# Side-chain edits to a minibinder against PrpF

The starting design is an 81-residue minibinder modelled against the putative AcnD-accessory protein PrpF from Pseudomonadota. Its third strand pairs with the target's N-terminal strand, while its helix and later strands lie against neighbouring surfaces. All structures and outcomes here are computed predictions, not experimental measurements.

Target sequence: MPQIKIPAVYYRGGTSKGIFFKRTDLPAAAQQEGEARDKILLRVLGSPDPYGKQIDGLGNASSSTSKAVISDKSERADHDVDYLFGQVSIDKPFVDWSGNCGNLTAAVGTFAIEQGLVDKSKIPSDGICTVKIWQKNIGKTIIAHVPMQNGAVLETGDFELDGVIFRQPKYKSNF

Starting binder: MSEAVLEIYIDPDRDRVRVVRATRDARLRRELRREFMRALNEMLDEKKPSIRLVIIRGEDGDLVIKVEYDGNYIYLVLPPL

A model of the two together, with the target as the first chain:
């Protein structure tokens, strides 16, 4: 089977941390509700772990660090993006899609802008970018007011380095 | 320093990452993951609101977390399942 590469962003929001995916970057079988989507999120966070440590993934052994977000351009004409939140169980093979995470909600607007999910004509070079978010889990509208400076999101401060650089790392004892 | 814990090769012609060797010592693997997560969380808590990752599932079922940092890449290799 060929190698699968999924771009993601690991965000801090308040006391929460979560892994964010653009829906269209997920494997096709995982782009919709179902077992395939849940299995990817479980695997990435290192769940289920009966010892509650998540040492085989990105989860950090607490509910506040076992979280995932999937976002896409909205299919609703009156919203910019769709936002889907998953609470990934630490010790059970289960993702809870019934709620929202207020802490990570603040990062959704930034993610949407930086991932090209917001129409570029709506993004000012300076000032506030208003992102209208459809929270799919609970069926609510969230309005994010994202400060911009010089064409960049101000709250992120520094931008990540562009692109993927091909390197041949060899023989590392730690990072 | 004489023994590699992780060997990763990138094939630029095919845009592939191949895990050649990953430690089978569960204690060492757990320690490397702990150090990786501490560095990642320290960065998020002190310097950046977010960090870009690439989640890579290899042909043998290994999960590789690739982190771009300061023009370089750090890889965390996790076993199948």

Each design is made from, and compared with, the incumbent, meaning the best design so far. Edits carry forward only when a design becomes the incumbent.

## The helix, the pairing strand and the periphery

The first design has tyrosine in place of Phe36, histidine in place of Asn41 and aspartate in place of Gly71, and is expected to be a much weaker binder. Originally, Phe36 grazes target Leu58, Asn41 rests against target Lys17, and Gly71 has no stable contact. The variant cannot be placed reliably, so the cause is unresolved.

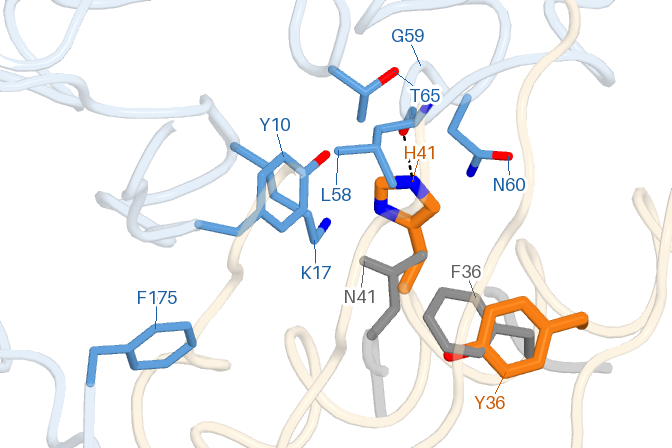
Histidine in place of Asn41 and tyrosine in place of Phe36 near target Lys17 and Leu58, with old side chains gray, new ones orange and target residues blue. Throughout, dashed lines are the polar contacts of just the one model drawn; the text counts only contacts that most of the models share.

With arginine in place of Ile56, the modelled interaction gets weaker. Isoleucine lies against target Gln3 and Lys5, whereas arginine keeps only Lys5. The binder shifts, and its Asp15 and Val17 lose their bonds to those residues. A positive charge beside the target lysine is plausibly unfavorable.

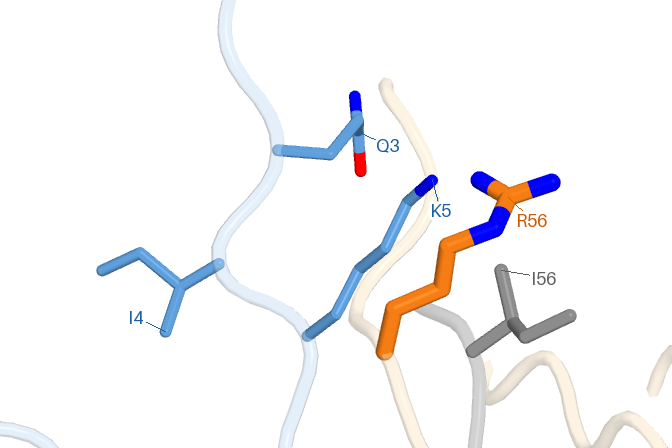
Arginine in place of Ile56, with target Gln3, Ile4 and Lys5.

Combining tyrosine in place of Leu40, arginine in place of Ile74 and methionine in place of Leu78 is predicted to be severely damaging. In the incumbent, Leu40 meets target Tyr10, Leu78 meets target Asp56 and Gly57, and Ile74 has no lasting partner. No dependable complex emerges to show which edit is responsible.

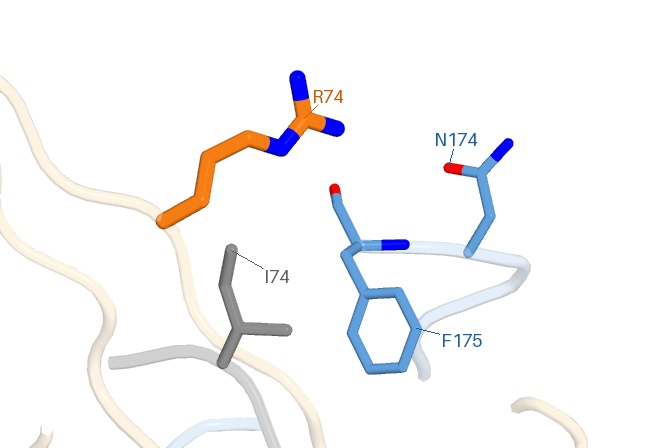
Arginine in place of Ile74, overlaid on the incumbent's pose near target Asn174 and Phe175.

Glutamine in place of Met1, valine in place of Ala4 and leucine in place of Tyr73 leave predicted affinity about the same. The binder shifts, but none of these positions steadily touches the target before or after, which may explain the tolerance.

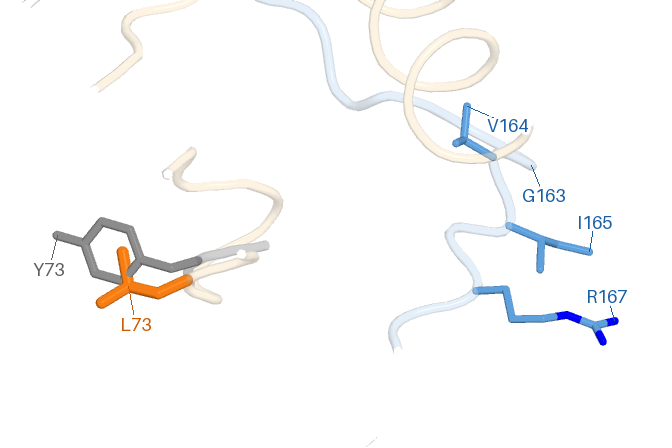
Leucine in place of Tyr73, with target Val164, Ile165 and Arg167.

## Around the end of the pairing strand

Phenylalanine in place of Arg57 is expected to enhance affinity, and this design becomes the incumbent. The pose adjusts, the backbone hydrogen bond to target Ile4 persists, and the ring adds contacts with target Ile6, Ile40 and Arg43. An aromatic group probably suits this largely nonpolar patch better than a positive charge near the target arginine.

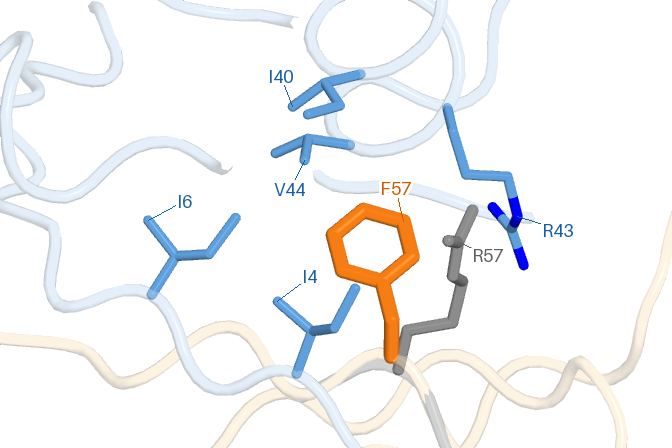
Phenylalanine in place of Arg57, with target Ile4, Ile6, Ile40 and Arg43.

Glutamine in place of Asp15, arginine in place of Lys47 and glutamate in place of Leu78 are predicted to be tolerated, without gain. Gln15 keeps a backbone hydrogen bond to target Lys5 but forfeits the salt bridge, while Arg47 only brushes the target. Glu78 forms a salt bridge with target Arg43, yet brings its negative charge near target Asp56, where leucine was neutral. These gains and costs may cancel.

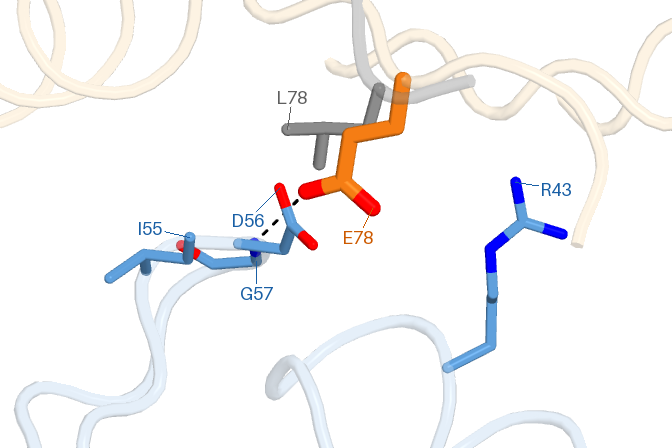
Glutamate in place of Leu78, with target Arg43, Asp56 and Gly57.

With asparagine in place of Arg29, aspartate in place of Asn41 and glutamine in place of Phe57, the modelled interaction gets much weaker. Position 29 has no steady contact either way, and position 41 trades a hydrogen bond to target Lys17 for a salt bridge. Gln57 retains strand pairing but loses the ring's packing, a likely contributor that this combination does not isolate.

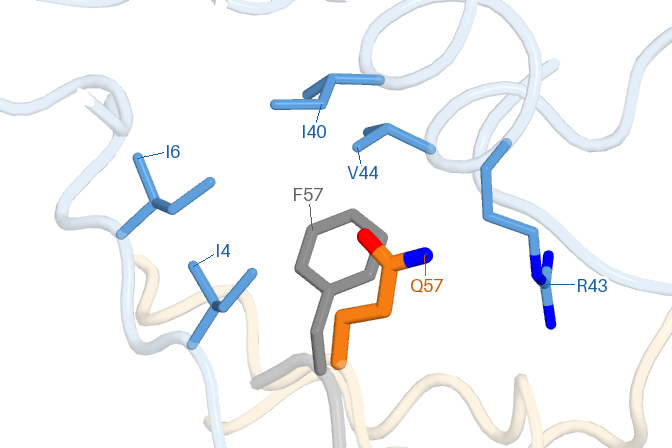
Glutamine in place of Phe57, with target Ile6, Ile40 and Arg43.

Proline in place of Arg29, serine in place of Pro49 and arginine in place of Phe57 are expected to reduce affinity sharply. The incumbent's Pro49 pairs with the backbone of target Arg12 and touches target Glu155 and Tyr171. The variant has no reliable placement; a helix strained by proline and the missing ring are both possible causes.

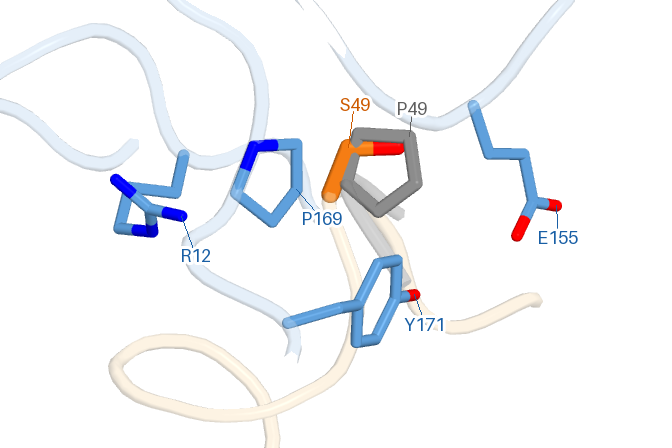
Serine in place of Pro49, with target Arg12, Glu155 and Tyr171.

Aspartate in place of Gly61 leaves the modelled interaction essentially unchanged. Glycine has no stable contact in this incumbent, and aspartate just reaches target Arg43 without forming a salt bridge.

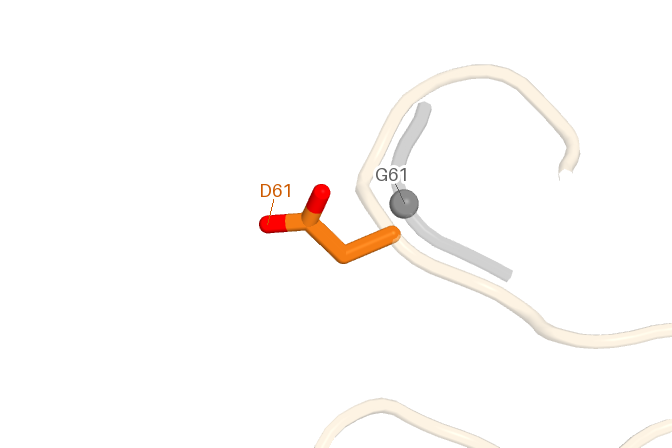
Aspartate in place of Gly61, with no target residue close enough to draw.

A design with asparagine in place of Asp15, isoleucine in place of Phe57 and threonine in place of Ile65 is expected to be a far weaker binder. Asn15 loses both bonds to target Lys5, while Thr65 still meets target Leu58. Ile57 keeps only the backbone bond, suggesting that nonpolar character alone cannot replace the ring's reach, although the edits' effects cannot be separated.

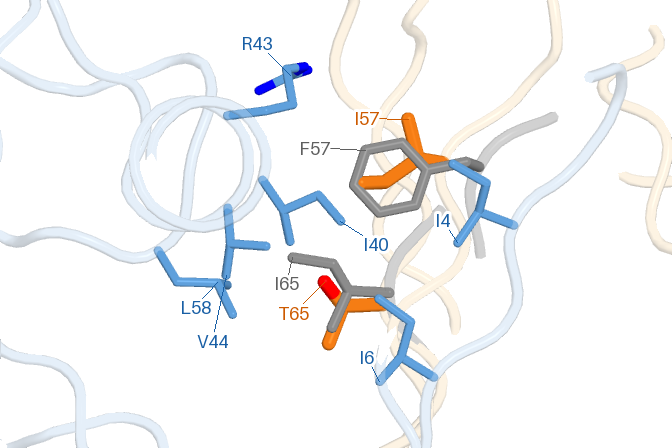
Isoleucine in place of Phe57 and threonine in place of Ile65, with target Ile6, Ile40 and Leu58.

## The target loop and the binder's tail

Lysine in place of Arg33 is predicted to be advantageous and is carried forward. Both side chains donate hydrogen bonds to the backbone of target Gln54, Gly57 and Gly59, though lysine here drops contacts with target Ile55 and Asn60. Its compact charged tip may fit the loop's carbonyls better, but the contacts alone do not explain the gain.

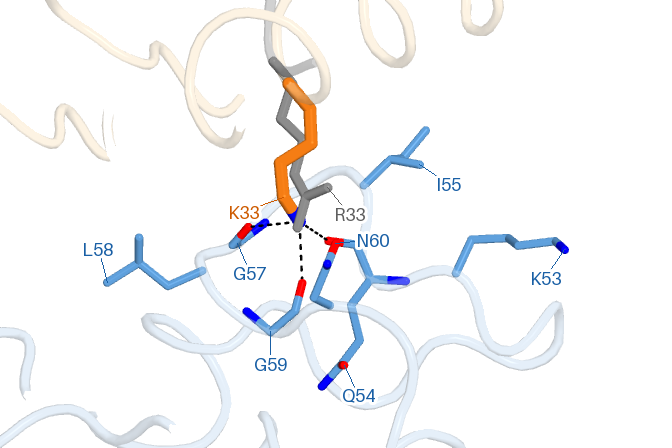
Lysine in place of Arg33, with target Gln54, Gly57, Gly59 and Asn60.

Arginine in place of Leu81 makes no appreciable difference to predicted affinity. It preserves packing against target Arg43 and adds a hydrogen bond to the backbone of target Pro48, which may be worth little at a chain end.

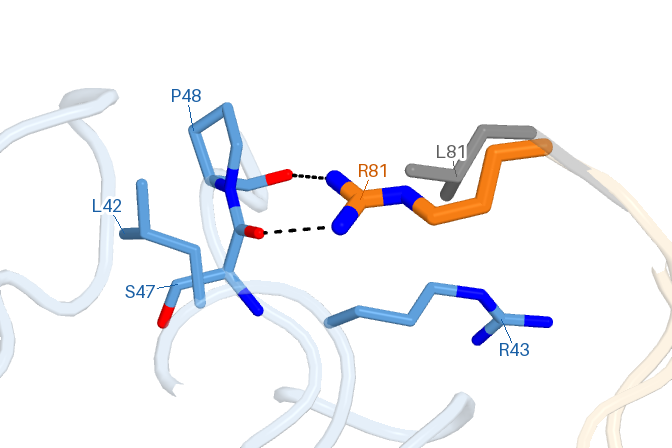
Arginine in place of Leu81, with target Arg43 and Pro48.

## The middle of the pairing strand

Glycine in place of Leu53 is predicted to be tolerated, and the incumbent stays. Packing against target Tyr10 disappears, but the backbone bond to target Ala8 survives, suggesting that the main chain matters most here.

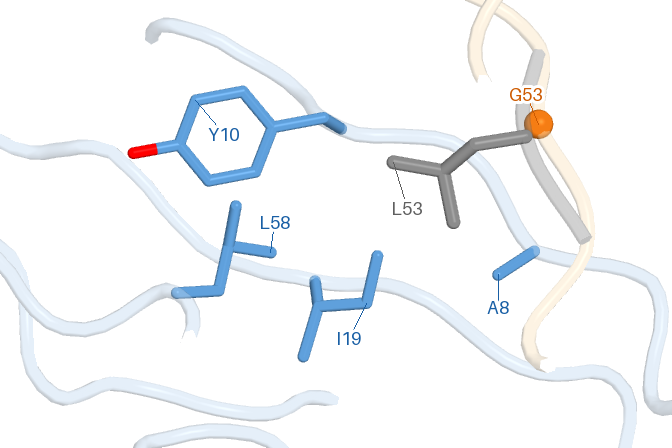
Glycine in place of Leu53, with target Ala8, Tyr10 and Ile19.

With glycine in place of Lys48, glycine in place of Leu53 and leucine in place of Ile55, the modelled interaction gets stronger, and all three edits are kept. Position 48 still only skims target Arg12, and Gly53 again keeps its backbone bond. Leu55 retains strand pairing and contact with target Phe21 and Val44, and adds packing against target Ile6. Elsewhere, binder Phe36 settles against target Leu58, and Phe57 exchanges packing on target Ile40 for Ile4. A better nonpolar fit is plausible, but no single edit can be credited.

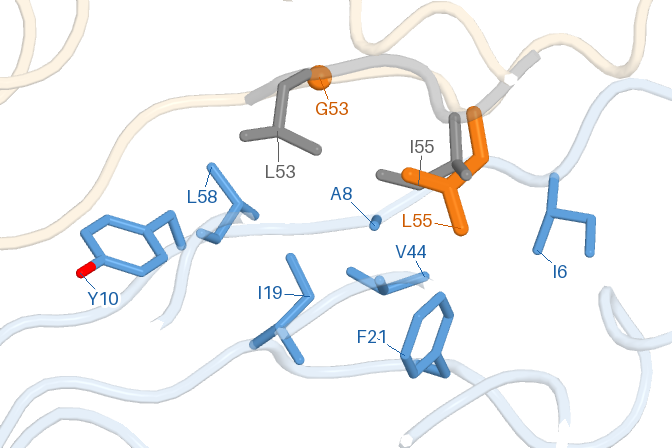
Leucine in place of Ile55 and glycine in place of Leu53, with target Ile6, Ala8, Phe21 and Val44.

## The fourth strand

Aspartate in place of Gly61, now applied to this incumbent, is expected to reduce affinity greatly. Glycine here makes a backbone hydrogen bond with target Arg43. Aspartate keeps it, but binder Leu55 loses its packing on target Ile6, and Phe36 its packing on target Leu58. Since the same edit was neutral earlier, its cost apparently depends on the surrounding fit.

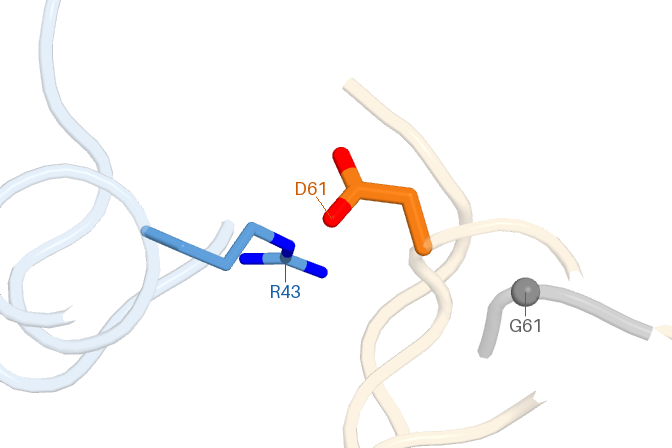
Aspartate in place of Gly61, with target Arg43.

Glutamine in place of Leu63 is predicted to be highly damaging. Either residue lies against target Arg43, but binder Leu55 and Phe57 stop packing against target Ile6 and Ile4, respectively. A polar amide may unsettle this nonpolar cluster.

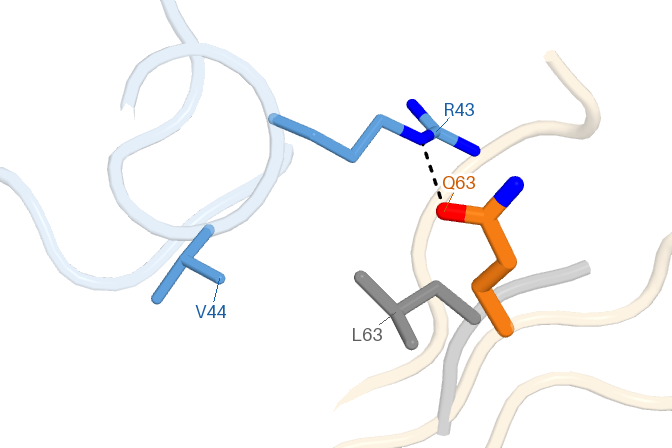
Glutamine in place of Leu63, with target Arg43 and Val44.

## The start of the pairing strand

Asparagine in place of Pro49, valine in place of Ile51 and arginine in place of Ile56 are expected to give a weaker binder. Positions 49 and 51 keep their backbone bonds to target Arg12 and Tyr10. Arg56 still touches target Gln3 and Lys5, but sets like charges close together, and binder Asp15 loses its backbone bond to that lysine. Repulsion would fit both designs containing Arg56.

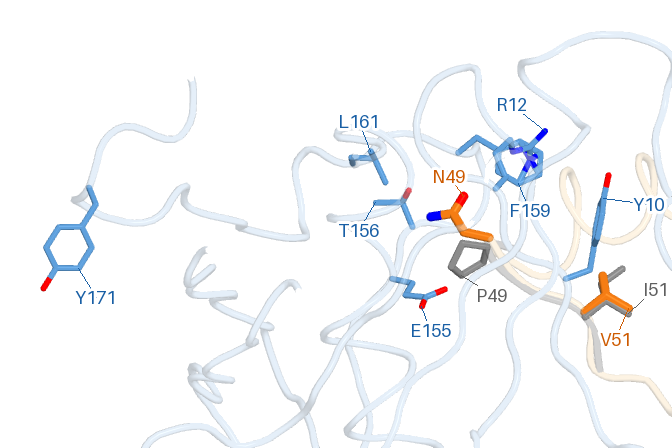
Asparagine in place of Pro49 and valine in place of Ile51, with target Tyr10, Arg12 and Tyr171.

With isoleucine in place of Ser50, the modelled interaction gets weaker. Both residues rest on target Tyr11. Binder Arg52 gains a salt bridge with target Glu114, while Leu55 loses packing against target Ile6, so the extra bulk may disturb the fit farther along the strand.

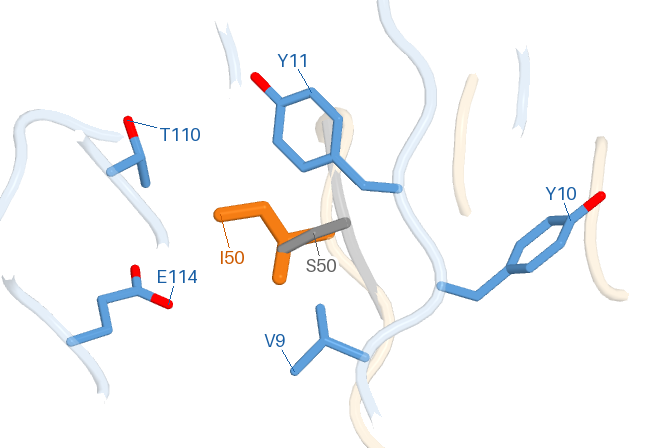
Isoleucine in place of Ser50 near target Tyr11 and Glu114, with the incumbent overlaid on the new pose.

## The whole interface

The best design overall carries Lys33, Gly48, Gly53, Leu55 and Phe57. Its interface is confidently modelled, and it is expected to be a much stronger binder than the starting design.

Final binder: MSEAVLEIYIDPDRDRVRVVRATRDARLRRELKREFMRALNEMLDEKGPSIRGVLIFGEDGDLVIKVEYDGNYIYLVLPPL

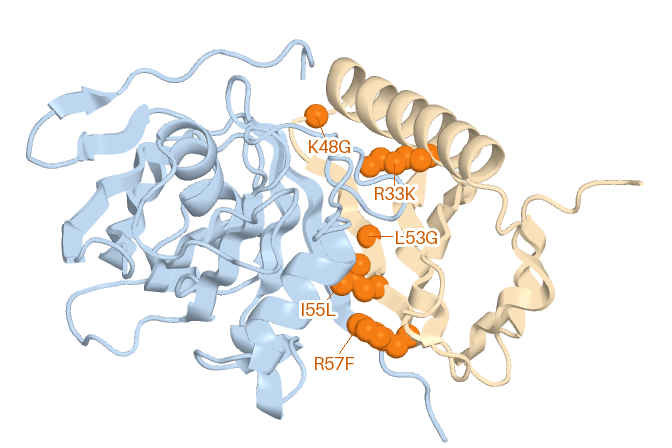
The final complex, with the target pale blue, the binder pale orange and side chains that differ from the start as orange spheres.

The predictions favor a binder strand whose positions 49, 51, 53, 55 and 57 pair with the backbone of target Arg12, Tyr10, Ala8, Ile6 and Ile4. They favor a nonpolar cluster around target Ile6, Arg43 and Val44, with an aromatic ring at 57, leucine at 63, and leucine at 55 in combination with glycines at 48 and 53. On the binder's helix, lysine at 33 is preferred to arginine for bonding to the target loop.

They disfavor arginine at binder position 56 beside target Lys5, polar replacements at 57 or 63, and isoleucine rather than the small serine at 50. Glycine is the safer predicted choice at 61. Added salt bridges bring no predicted gain in these designs, whereas packing against target Ile6 repeatedly accompanies the stronger modelled interactions.